# Mutations in a nanobody designed against a DUF2188 domain-containing protein

The target was a DUF2188 domain-containing protein from a Thermoleophilaceae bacterium.

Target sequence: MKAQTTLIYFGGSDTDPVWVNGTPEDIGASIQEASRARELLNASSPRGLDVRINPERVTFIRAGKDVEVPE

Starting nanobody, numbered sequentially along the chain: QVQLQESGGGLVQAGGSLRLSCAASGSLFRKHEMGWYRQAPGKQRELVAAIASVGIPMYANSVKGRFTISRDNAANTVYLQMNSLKPEDTAVYYCNVFRRDESGRTTEYWGQGTQVTVSS

Folding the sequences together gives this model.
Amino acid sequence: MKAQTTLIYFGGSDTDPVWVNGTPEDIGASIQEASRARELLNASSPRGLDVRINPERVTFIRAGKDVEVPE
Amino acid sequence: QVQLQESGGGLVQAGGSLRLSCAASGSLFRKHEMGWYRQAPGKQRELVAAIASVGIPMYANSVKGRFTISRDNAANTVYLQMNSLKPEDTAVYYCNVFRRDESGRTTEYWGQGTQVTVSS
Repeated sequence: MKAQTTLIYFGGSDTDPVWVNGTPEDIGASIQEASRARELLNASSPRGLDVRINPERVTFIRAGKDVEVPE
Repeated sequence: QVQLQESGGGLVQAGGSLRLSCAASGSLFRKHEMGWYRQAPGKQRELVAAIASVGIPMYANSVKGRFTISRDNAANTVYLQMNSLKPEDTAVYYCNVFRRDESGRTTEYWGQGTQVTVSS
């Protein structure tokens, strides 16, 4: 089973984006809500780890590659 | 090509602390995610912590609150501070570099591993 992912960019020419589970639509909405609430965004990585993201540092997002979801 | 060298493992009593270091050679370190895996005897290797190129740390639930990952991009080094160690943390710990290129191809580089042993 495949699931959508999102790449979150923070700028900087020396860095890659942060890769998270979720569609760009859902992640974009979550970033906006966290920013309005002045909170960090809680997300998970496709590699199974938890990540907290400062929405004020995000420059843009785009679709990542779909990943296989364990049953 | 990237070469990774772990250090800092050893024997420690339960409740104790250790700090692992992983020095990377090559030009790819600062742009890539770095991680720590561990493998106990008879078990599959598991990812316990990673840190994004921008410095955002990530943790498995089994180590949150006890382990801290950090990176020093100027020194091409990633660290794993392990506090409140338990016998269950006994394993060989491997440093890892994870790279995803623009086409979606992934590659990983691995160190040799460092033994951590936590006695009761």

All structures and binding outcomes described here were computed, and none was measured.

## p.Tyr59Phe, p.Arg100Gly and p.Gly104Arg

In the starting binder, Tyr59 of CDR2 shared a backbone hydrogen bond with target Asp50. In CDR3, Arg100 lay against target Trp19 and Lys65, and Gly104 grazed that lysine. Predicted binding after the three mutations improved greatly, and this variant became the incumbent, the design against which the next were compared.

Phe59 kept the backbone bond, the Gly100 backbone bonded to target Asp16, and Arg104 found no lasting partner. Binder Arg99 gained a backbone bond to target Arg47 and binder Asp101 met target Leu7, while binder Lys31 drew back from target Asp14. Glycine may have let CDR3 settle differently, although this variant alone could not apportion the credit.

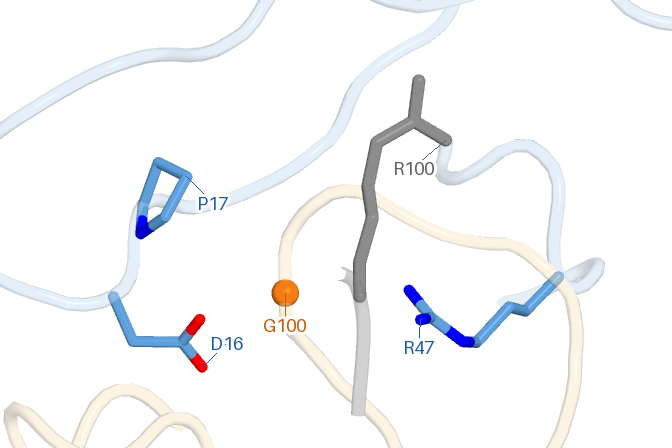
The p.Arg100Gly site, with the old binder overlaid on the new complex, shows the old residue in gray, the new in orange, and target Asp16, Pro17 and Arg47 in blue. Here and below, any dashes link polar atoms that lie close in one sampled model; a bond that most other predictions lack is treated as absent in the text.

## p.Met58Phe, p.Phe59Met and p.Arg99Lys

Binder Met58 rested on target Leu49 and Val51, while the backbones of Phe59 and Arg99 bonded to target Asp50 and Arg47, respectively. With these mutations introduced, binding was predicted to weaken sharply. The binder could not be placed reliably, so no new contacts were assigned, and the responsible mutation was unclear.

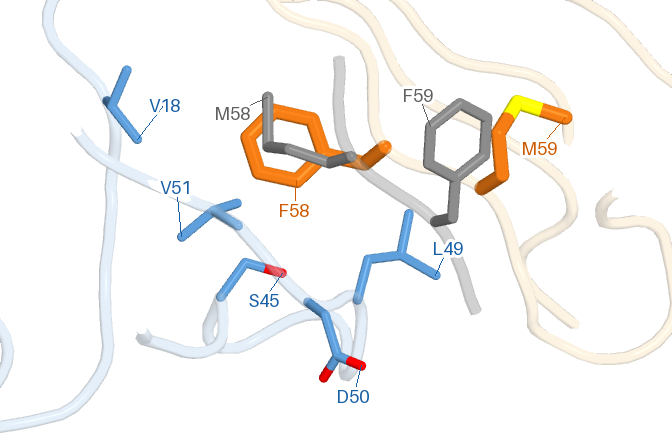
The p.Met58Phe and p.Phe59Met sites are shown with target Val18, Leu49, Asp50 and Val51.

## p.Lys31Arg

Lys31 of CDR1 only brushed target Asp14 and Asp16. The model suggested that p.Lys31Arg left affinity about where it was, and the incumbent stood. Arginine made the same glancing contacts, so one positive side chain was probably as good as another at this edge of the interface.

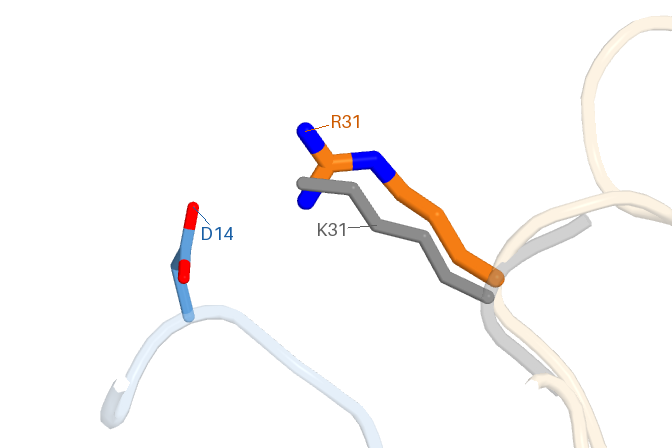
The p.Lys31Arg site is shown with target Asp14.

## p.Ser53Arg, p.Ile56Met and p.Asp101Asn

In CDR2, Ser53 scarcely reached target Asp16 and Ile56 lay against target Phe10; in CDR3, Asp101 touched target Leu7. Computed binding after these mutations deteriorated severely. No dependable arrangement of the complex emerged, so the effects of added bulk, altered hydrophobic shape and lost negative charge could not be separated.

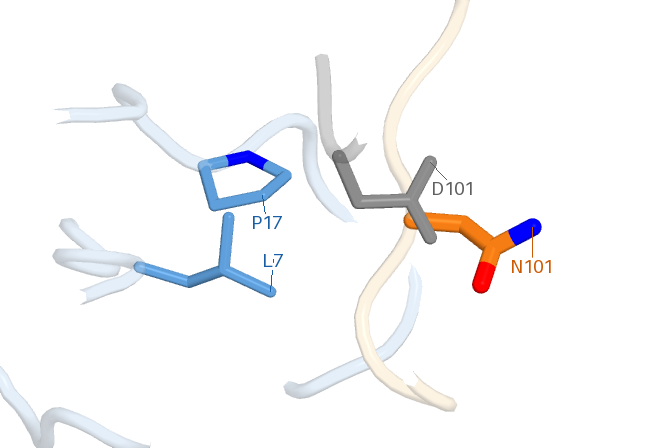
The p.Asp101Asn site is shown with target Leu7 and Pro17.

## p.Phe59Tyr

This mutation restored the original residue at binder position 59, whose backbone paired with that of target Asp50. With tyrosine reintroduced, binding was expected to weaken. The backbone bond persisted, so the contacts did not explain why the ring fared better without a hydroxyl. The reversal did suggest that phenylalanine had contributed to the first gain.

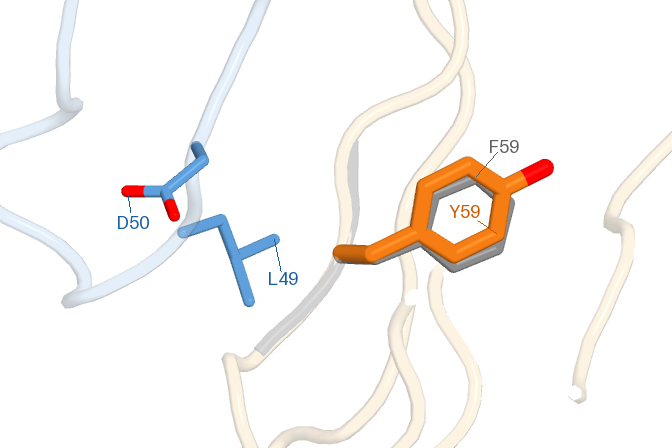
The p.Phe59Tyr site is shown with target Leu49 and Asp50.

## p.Phe98Tyr

The ring of CDR3 residue Phe98 lay against target Arg47. The model indicated that p.Phe98Tyr left affinity lower than before. Tyrosine held the same contact, but neighboring Arg99 lost its backbone bond to target Arg47. Accommodating the hydroxyl may have disturbed the fit of the loop around that arginine.

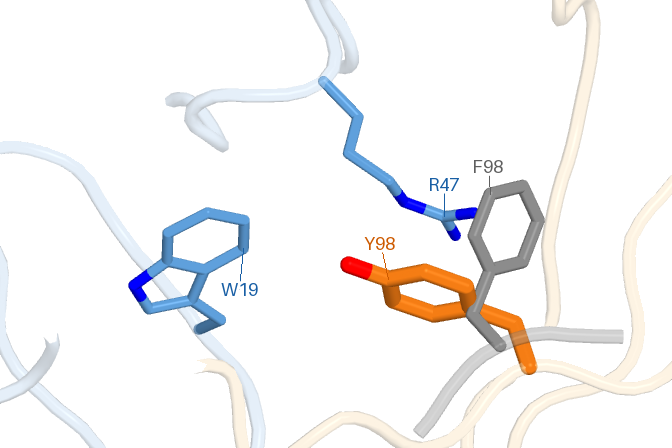
The p.Phe98Tyr site is shown with target Trp19 and Arg47.

## p.Met58Phe

Binder Met58, which covered Leu49 and Val51 on a target strand, was next mutated alone. Predicted binding after p.Met58Phe deteriorated greatly, and the binder's position became uncertain. A rigid ring probably could not follow a surface that suited flexible methionine. This mutation was enough to account for the loss in the earlier combination that contained it.

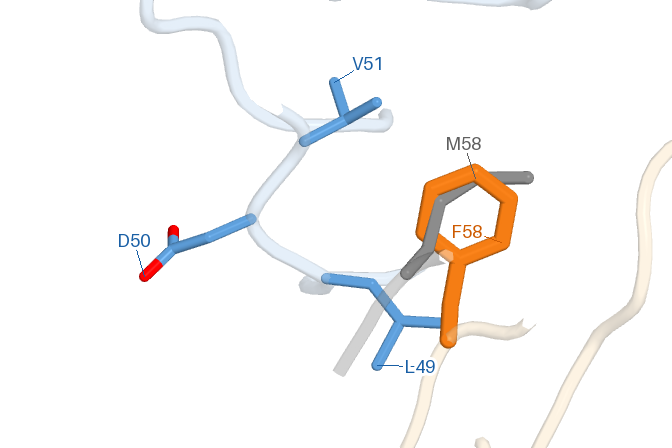
The p.Met58Phe site is shown with target Leu49, Asp50 and Val51.

## p.Asp101Thr

Binder Asp101 sat against target Leu7. When threonine was introduced, modelled binding weakened. Thr101 touched target Trp19 instead, and binder Arg99 and Gly100 lost their backbone bonds to target Arg47 and Asp16. In CDR1, Lys31 gained contact with target Asp14, and both Lys31 and His32 hydrogen-bonded to target Asp16. These additions apparently did not make up for the loosened CDR3.

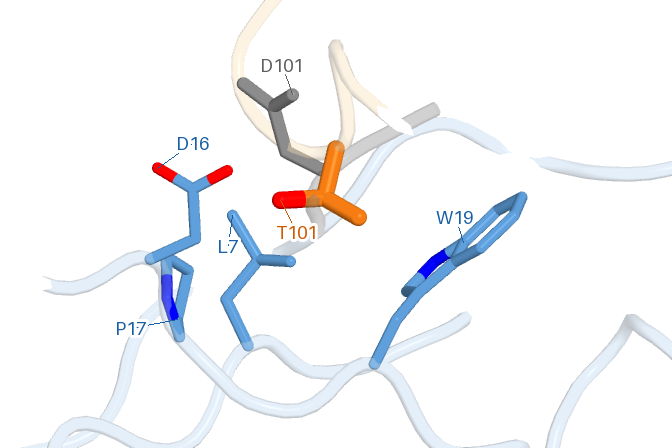
The p.Asp101Thr site is shown with target Leu7, Asp16, Pro17 and Trp19.

## p.Gly100Arg

Binder Gly100, whose backbone bonded to target Asp16, was returned to arginine. The model suggested that this left affinity far lower than before. Arg100 formed a salt bridge with target Asp16 and lay on Pro17, but binder Asp101 came off target Leu7. The long, positive side chain may have displaced the loop at a cost greater than the salt bridge repaid. Its removal had probably contributed substantially to the first gain.

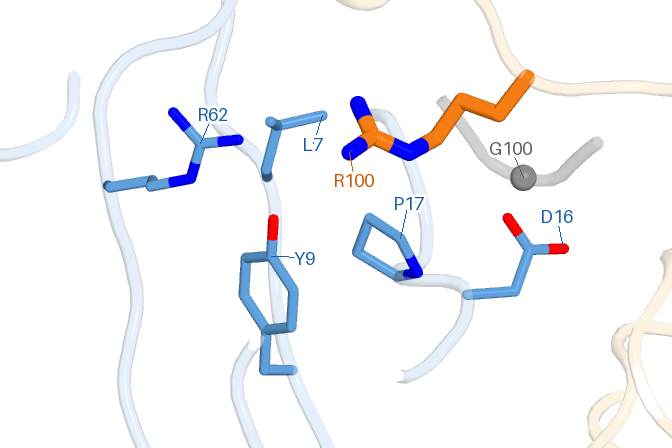
The p.Gly100Arg site is shown with target Leu7, Asp16, Pro17 and Arg62, with the old binder overlaid on the new complex.

## p.Met58Ile

Another hydrophobic residue replaced binder Met58, the partner of target Leu49 and Val51. Computed binding after p.Met58Ile fell steeply, and the model gave no trustworthy placement. With both a branched side chain and an aromatic one disfavored, the site appeared to need the slender, flexible shape of methionine as well as its hydrophobicity.

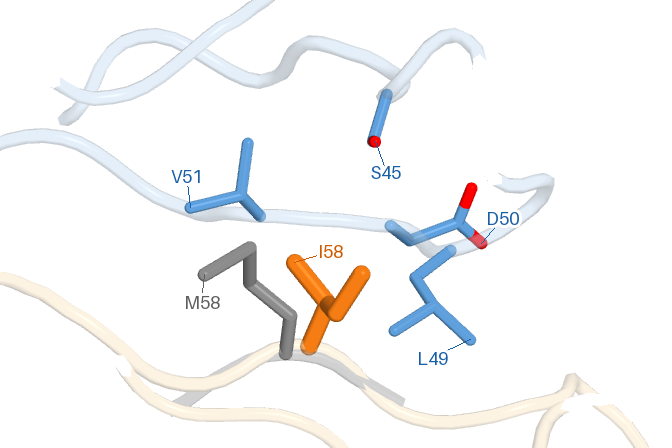
The p.Met58Ile variant is overlaid on the earlier complex beside target Ser45, Leu49, Asp50 and Val51.

## p.Lys31Tyr, p.Arg99Tyr and p.Ser103Tyr

In the incumbent, Lys31 skimmed target Asp14 and Asp16, the Arg99 backbone bonded to target Arg47, and Ser103 touched target Trp19. With the three tyrosines introduced, binding was predicted to weaken.

The binder shifted on the target. Tyr103 reached target Leu7 and Arg62, hydrogen-bonding to the latter, but Tyr31 only grazed target Asp16 and Tyr99 had no stable contact. Binder Gly100 and Asp101 lost their holds on target Asp16 and Leu7. The disruption of positions 99 to 101 probably outweighed the new contacts, although no single mutation could be blamed.

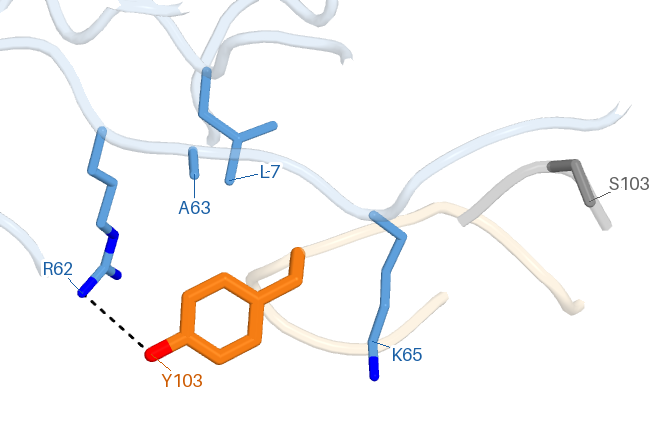
The p.Ser103Tyr site is shown with target Leu7, Arg62, Ala63 and Lys65, with the old binder overlaid on the new complex.

## p.Phe59Tyr, p.Phe98Tyr and p.Gly100Arg

This variant combined mutations at binder Phe59, Phe98 and Gly100, which contacted target Asp50, Arg47 and Asp16, respectively. The model put affinity lower than the incumbent's.

Both tyrosines kept the earlier contacts, and Arg100 lay on target Trp19. Binder Arg99 and Asp101 lost their links to target Arg47 and Leu7, whereas binder Tyr37 gained a hydrogen bond to target Arg47 and binder Glu102 a salt bridge to target Arg62. These gains may explain why the decline was milder than with p.Gly100Arg alone.

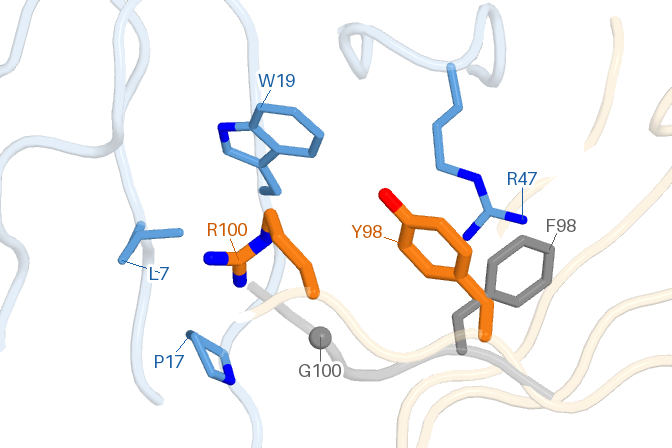
The p.Gly100Arg and p.Phe98Tyr sites are shown with target Leu7, Pro17, Trp19 and Arg47, with the old binder overlaid on the new complex.

## p.Glu102Tyr

The backbone of binder Glu102 bonded to target Arg47. Predicted binding after p.Glu102Tyr deteriorated sharply. The ring settled on target Leu7 and Trp19, and binder Tyr37 bonded to target Arg47, but binder Arg99, Gly100 and Asp101 lost their links to target Arg47, Asp16 and Leu7. Tyrosine seemed to claim the hydrophobic patch at the expense of the preceding stretch of loop.

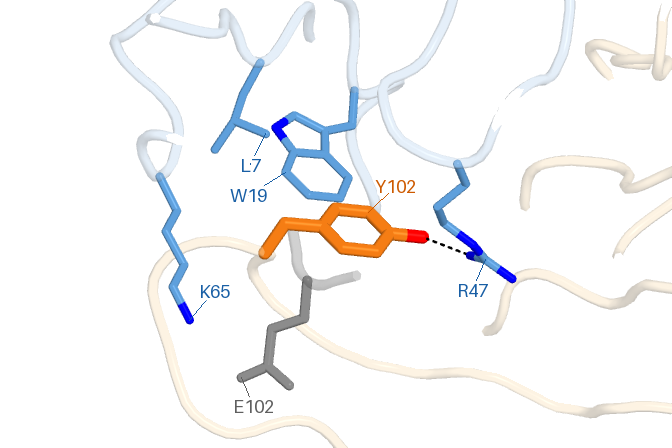
The p.Glu102Tyr site is shown with target Leu7, Trp19, Arg47 and Lys65.

## p.Glu33Ser

Glu33 of CDR1 formed a salt bridge with target Arg47 and a backbone bond to target Asp16. When serine was introduced, predicted binding improved, and this variant became the incumbent.

Ser33 gave up the salt bridge, kept the backbone bond and added a side-chain hydrogen bond to target Asp16. Binder Glu102 gained contact with target Lys65, and the backbone of binder Ser103 bonded to target Arg47. A small hydroxyl probably suited the neighborhood of target Asp16 better than another negative charge.

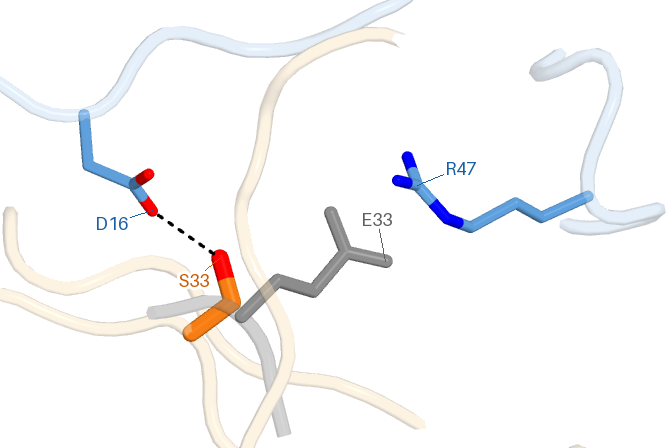
The p.Glu33Ser site is shown with target Asp16 and Arg47.

## p.Ser33Thr, p.Phe98Tyr and p.Arg99Asp

Binder Ser33 bonded to target Asp16, while the Phe98 ring and Arg99 backbone engaged target Arg47. The model suggested that these mutations left affinity roughly unchanged, and they were not carried forward.

Thr33 and Tyr98 preserved their predecessors' contacts, but Asp99 brought a like charge near target Asp16, and binder Ser103 lost its bond to target Arg47. That arginine gained a hydrogen bond with binder Tyr37 and a salt bridge with binder Glu102, and binder Asp101 paired with target Arg62. The gains and losses may have cancelled.

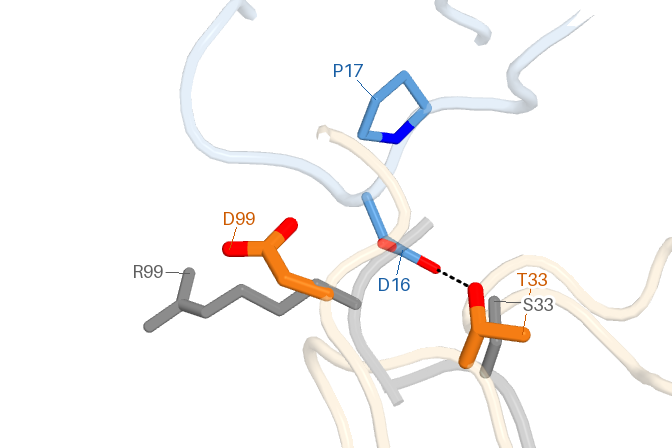
The p.Ser33Thr and p.Arg99Asp sites are shown with target Asp16 and Pro17.

## p.Glu102Pro

In the incumbent, Glu102 now lay against target Trp19 and Lys65. Computed binding after p.Glu102Pro improved, making this variant the new incumbent. Proline kept both contacts, and binder Gly100 added a backbone bond to target Arg47, although binder Ser33 and Ser103 lost their backbone bonds to the target. Proline may have stiffened CDR3 in a suitable shape while offering the tryptophan a compact nonpolar surface.

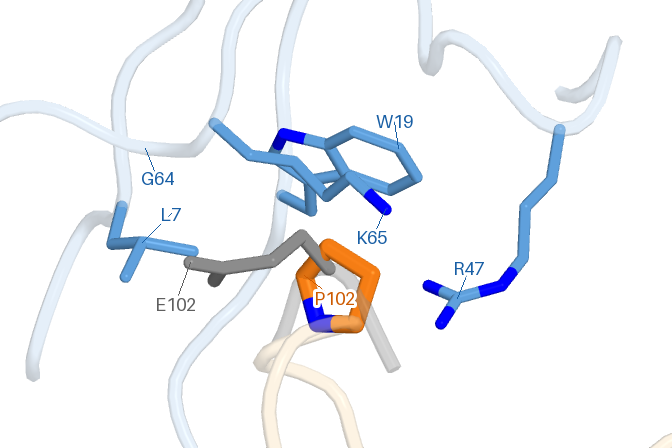
The p.Glu102Pro site is shown with target Leu7, Trp19, Arg47 and Lys65.

## p.Ile56Glu

Binder Ile56 rested on the ring of target Phe10. With glutamate introduced, binding was expected to weaken greatly. Glu56 still touched that ring and formed a salt bridge with target Arg57. The ion pair probably could not offset the cost of placing a charge against a hydrophobic surface.

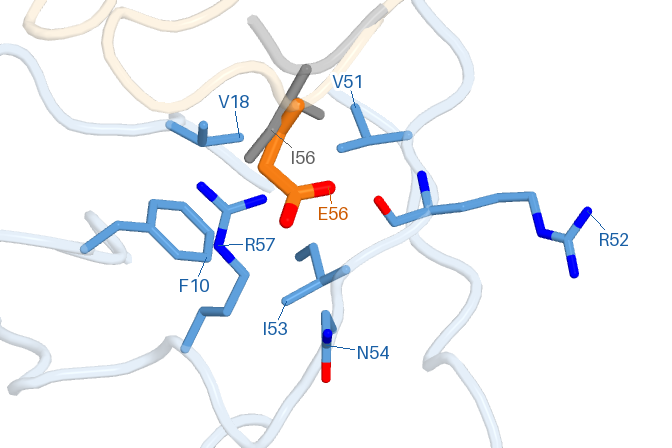
The p.Ile56Glu site is shown with target Phe10, Val18, Val51 and Arg57.

## p.Gly100Gln

The backbone of binder Gly100 bonded to target Asp16 and Arg47. The model indicated that p.Gly100Gln left affinity about where it was, and glycine was retained. Glutamine preserved those bonds, lay along target Asp16, Pro17 and Val18, and hydrogen-bonded to the backbone of target Trp19, all without clear benefit. Since a side chain fitted here, the earlier arginine penalty more likely reflected its charge or greater length than a need for glycine.

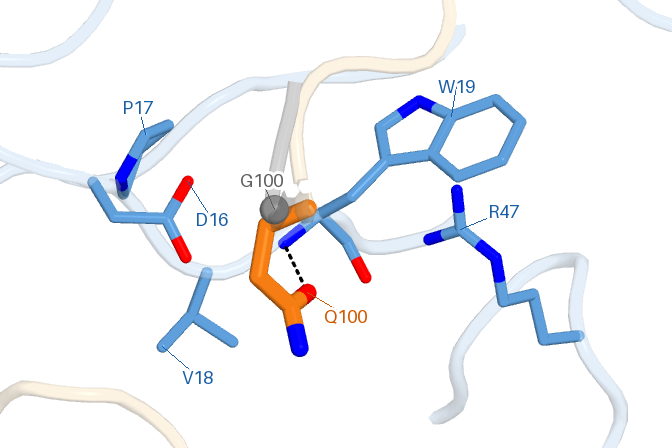
The p.Gly100Gln site is shown with target Asp16, Pro17, Val18, Trp19 and Arg47.

## p.Asp101Glu

Binder Asp101 touched target Leu7 and Pro17 and formed a salt bridge with target Arg62. Predicted binding after p.Asp101Glu deteriorated.

Glu101 lacked that salt bridge and lay against target Leu7, Trp19 and Lys65, bonding to the lysine's backbone. Binder Pro102 exchanged its packing against that lysine for a backbone bond, binder Phe98 reached target Leu49, and binder Gly100 lost its bond to target Asp16. The extra methylene apparently carried the charge out of position and rearranged the loop.

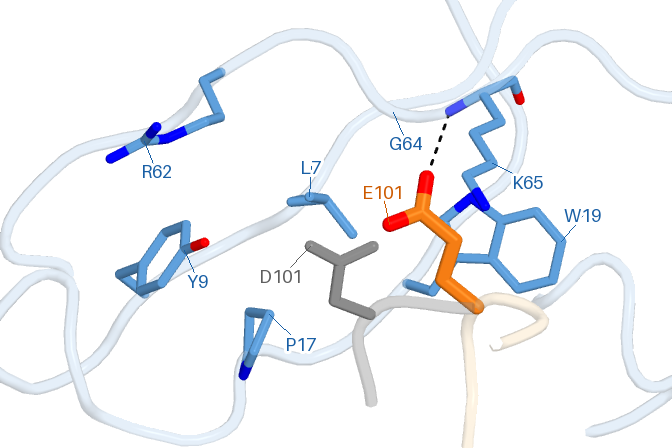
The p.Asp101Glu site is shown with target Leu7, Pro17, Trp19, Arg62 and Lys65.

## The final design and what the predictions favored

The best design carried p.Glu33Ser, p.Tyr59Phe, p.Arg100Gly, p.Glu102Pro and p.Gly104Arg, the last of which was never tested alone. Its interface was modelled with confidence, and its predicted binding was far better than that of the starting nanobody.

Final sequence: QVQLQESGGGLVQAGGSLRLSCAASGSLFRKHSMGWYRQAPGKQRELVAAIASVGIPMFANSVKGRFTISRDNAANTVYLQMNSLKPEDTAVYYCNVFRGDPSRRTTEYWGQGTQVTVSS

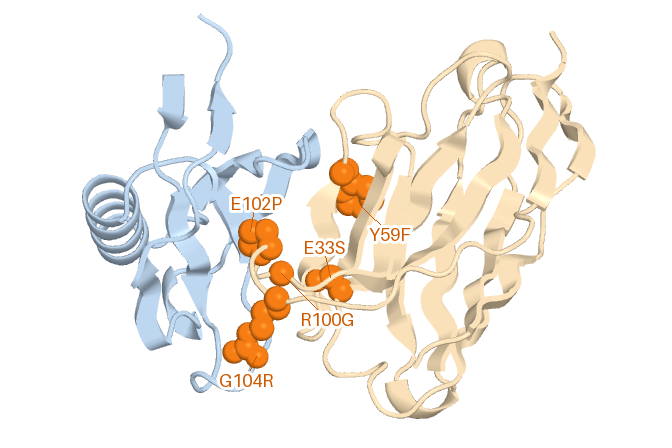
The final complex is shown with the target in pale blue, the binder in pale orange and the side chains that differ from the start as orange spheres.

In CDR2, the predictions favored hydrophobic side chains: Val54 and Ile56 on target Phe10, and flexible Met58 on target Leu49 and Val51. Phenylalanine was preferred to tyrosine at position 59, whose backbone paired with target Asp50. Framework residues Leu47 and Lys64 were never varied; the former lay on target Arg47 and Leu49, and the latter formed a salt bridge with target Asp50.

Around target Asp16 and Arg47, the predictions favored a small hydroxyl at binder position 33, phenylalanine at 98, and backbone bonds from Arg99 and from glycine or glutamine at 100. Binder Arg99 also formed a salt bridge with target Asp16. Further along CDR3, the short acid Asp101 suited target Leu7, Pro17 and Arg62, and compact Pro102 suited target Trp19 and Lys65.

The predictions argued against glutamate at binder position 56, aromatic or branched residues at 58, arginine at 100, threonine or glutamate at 101, and tyrosine at 102. New salt bridges and aromatic contacts were generally disfavored when they put a charge in the hydrophobic CDR2 patch or loosened the hold of binder residues 99 to 101.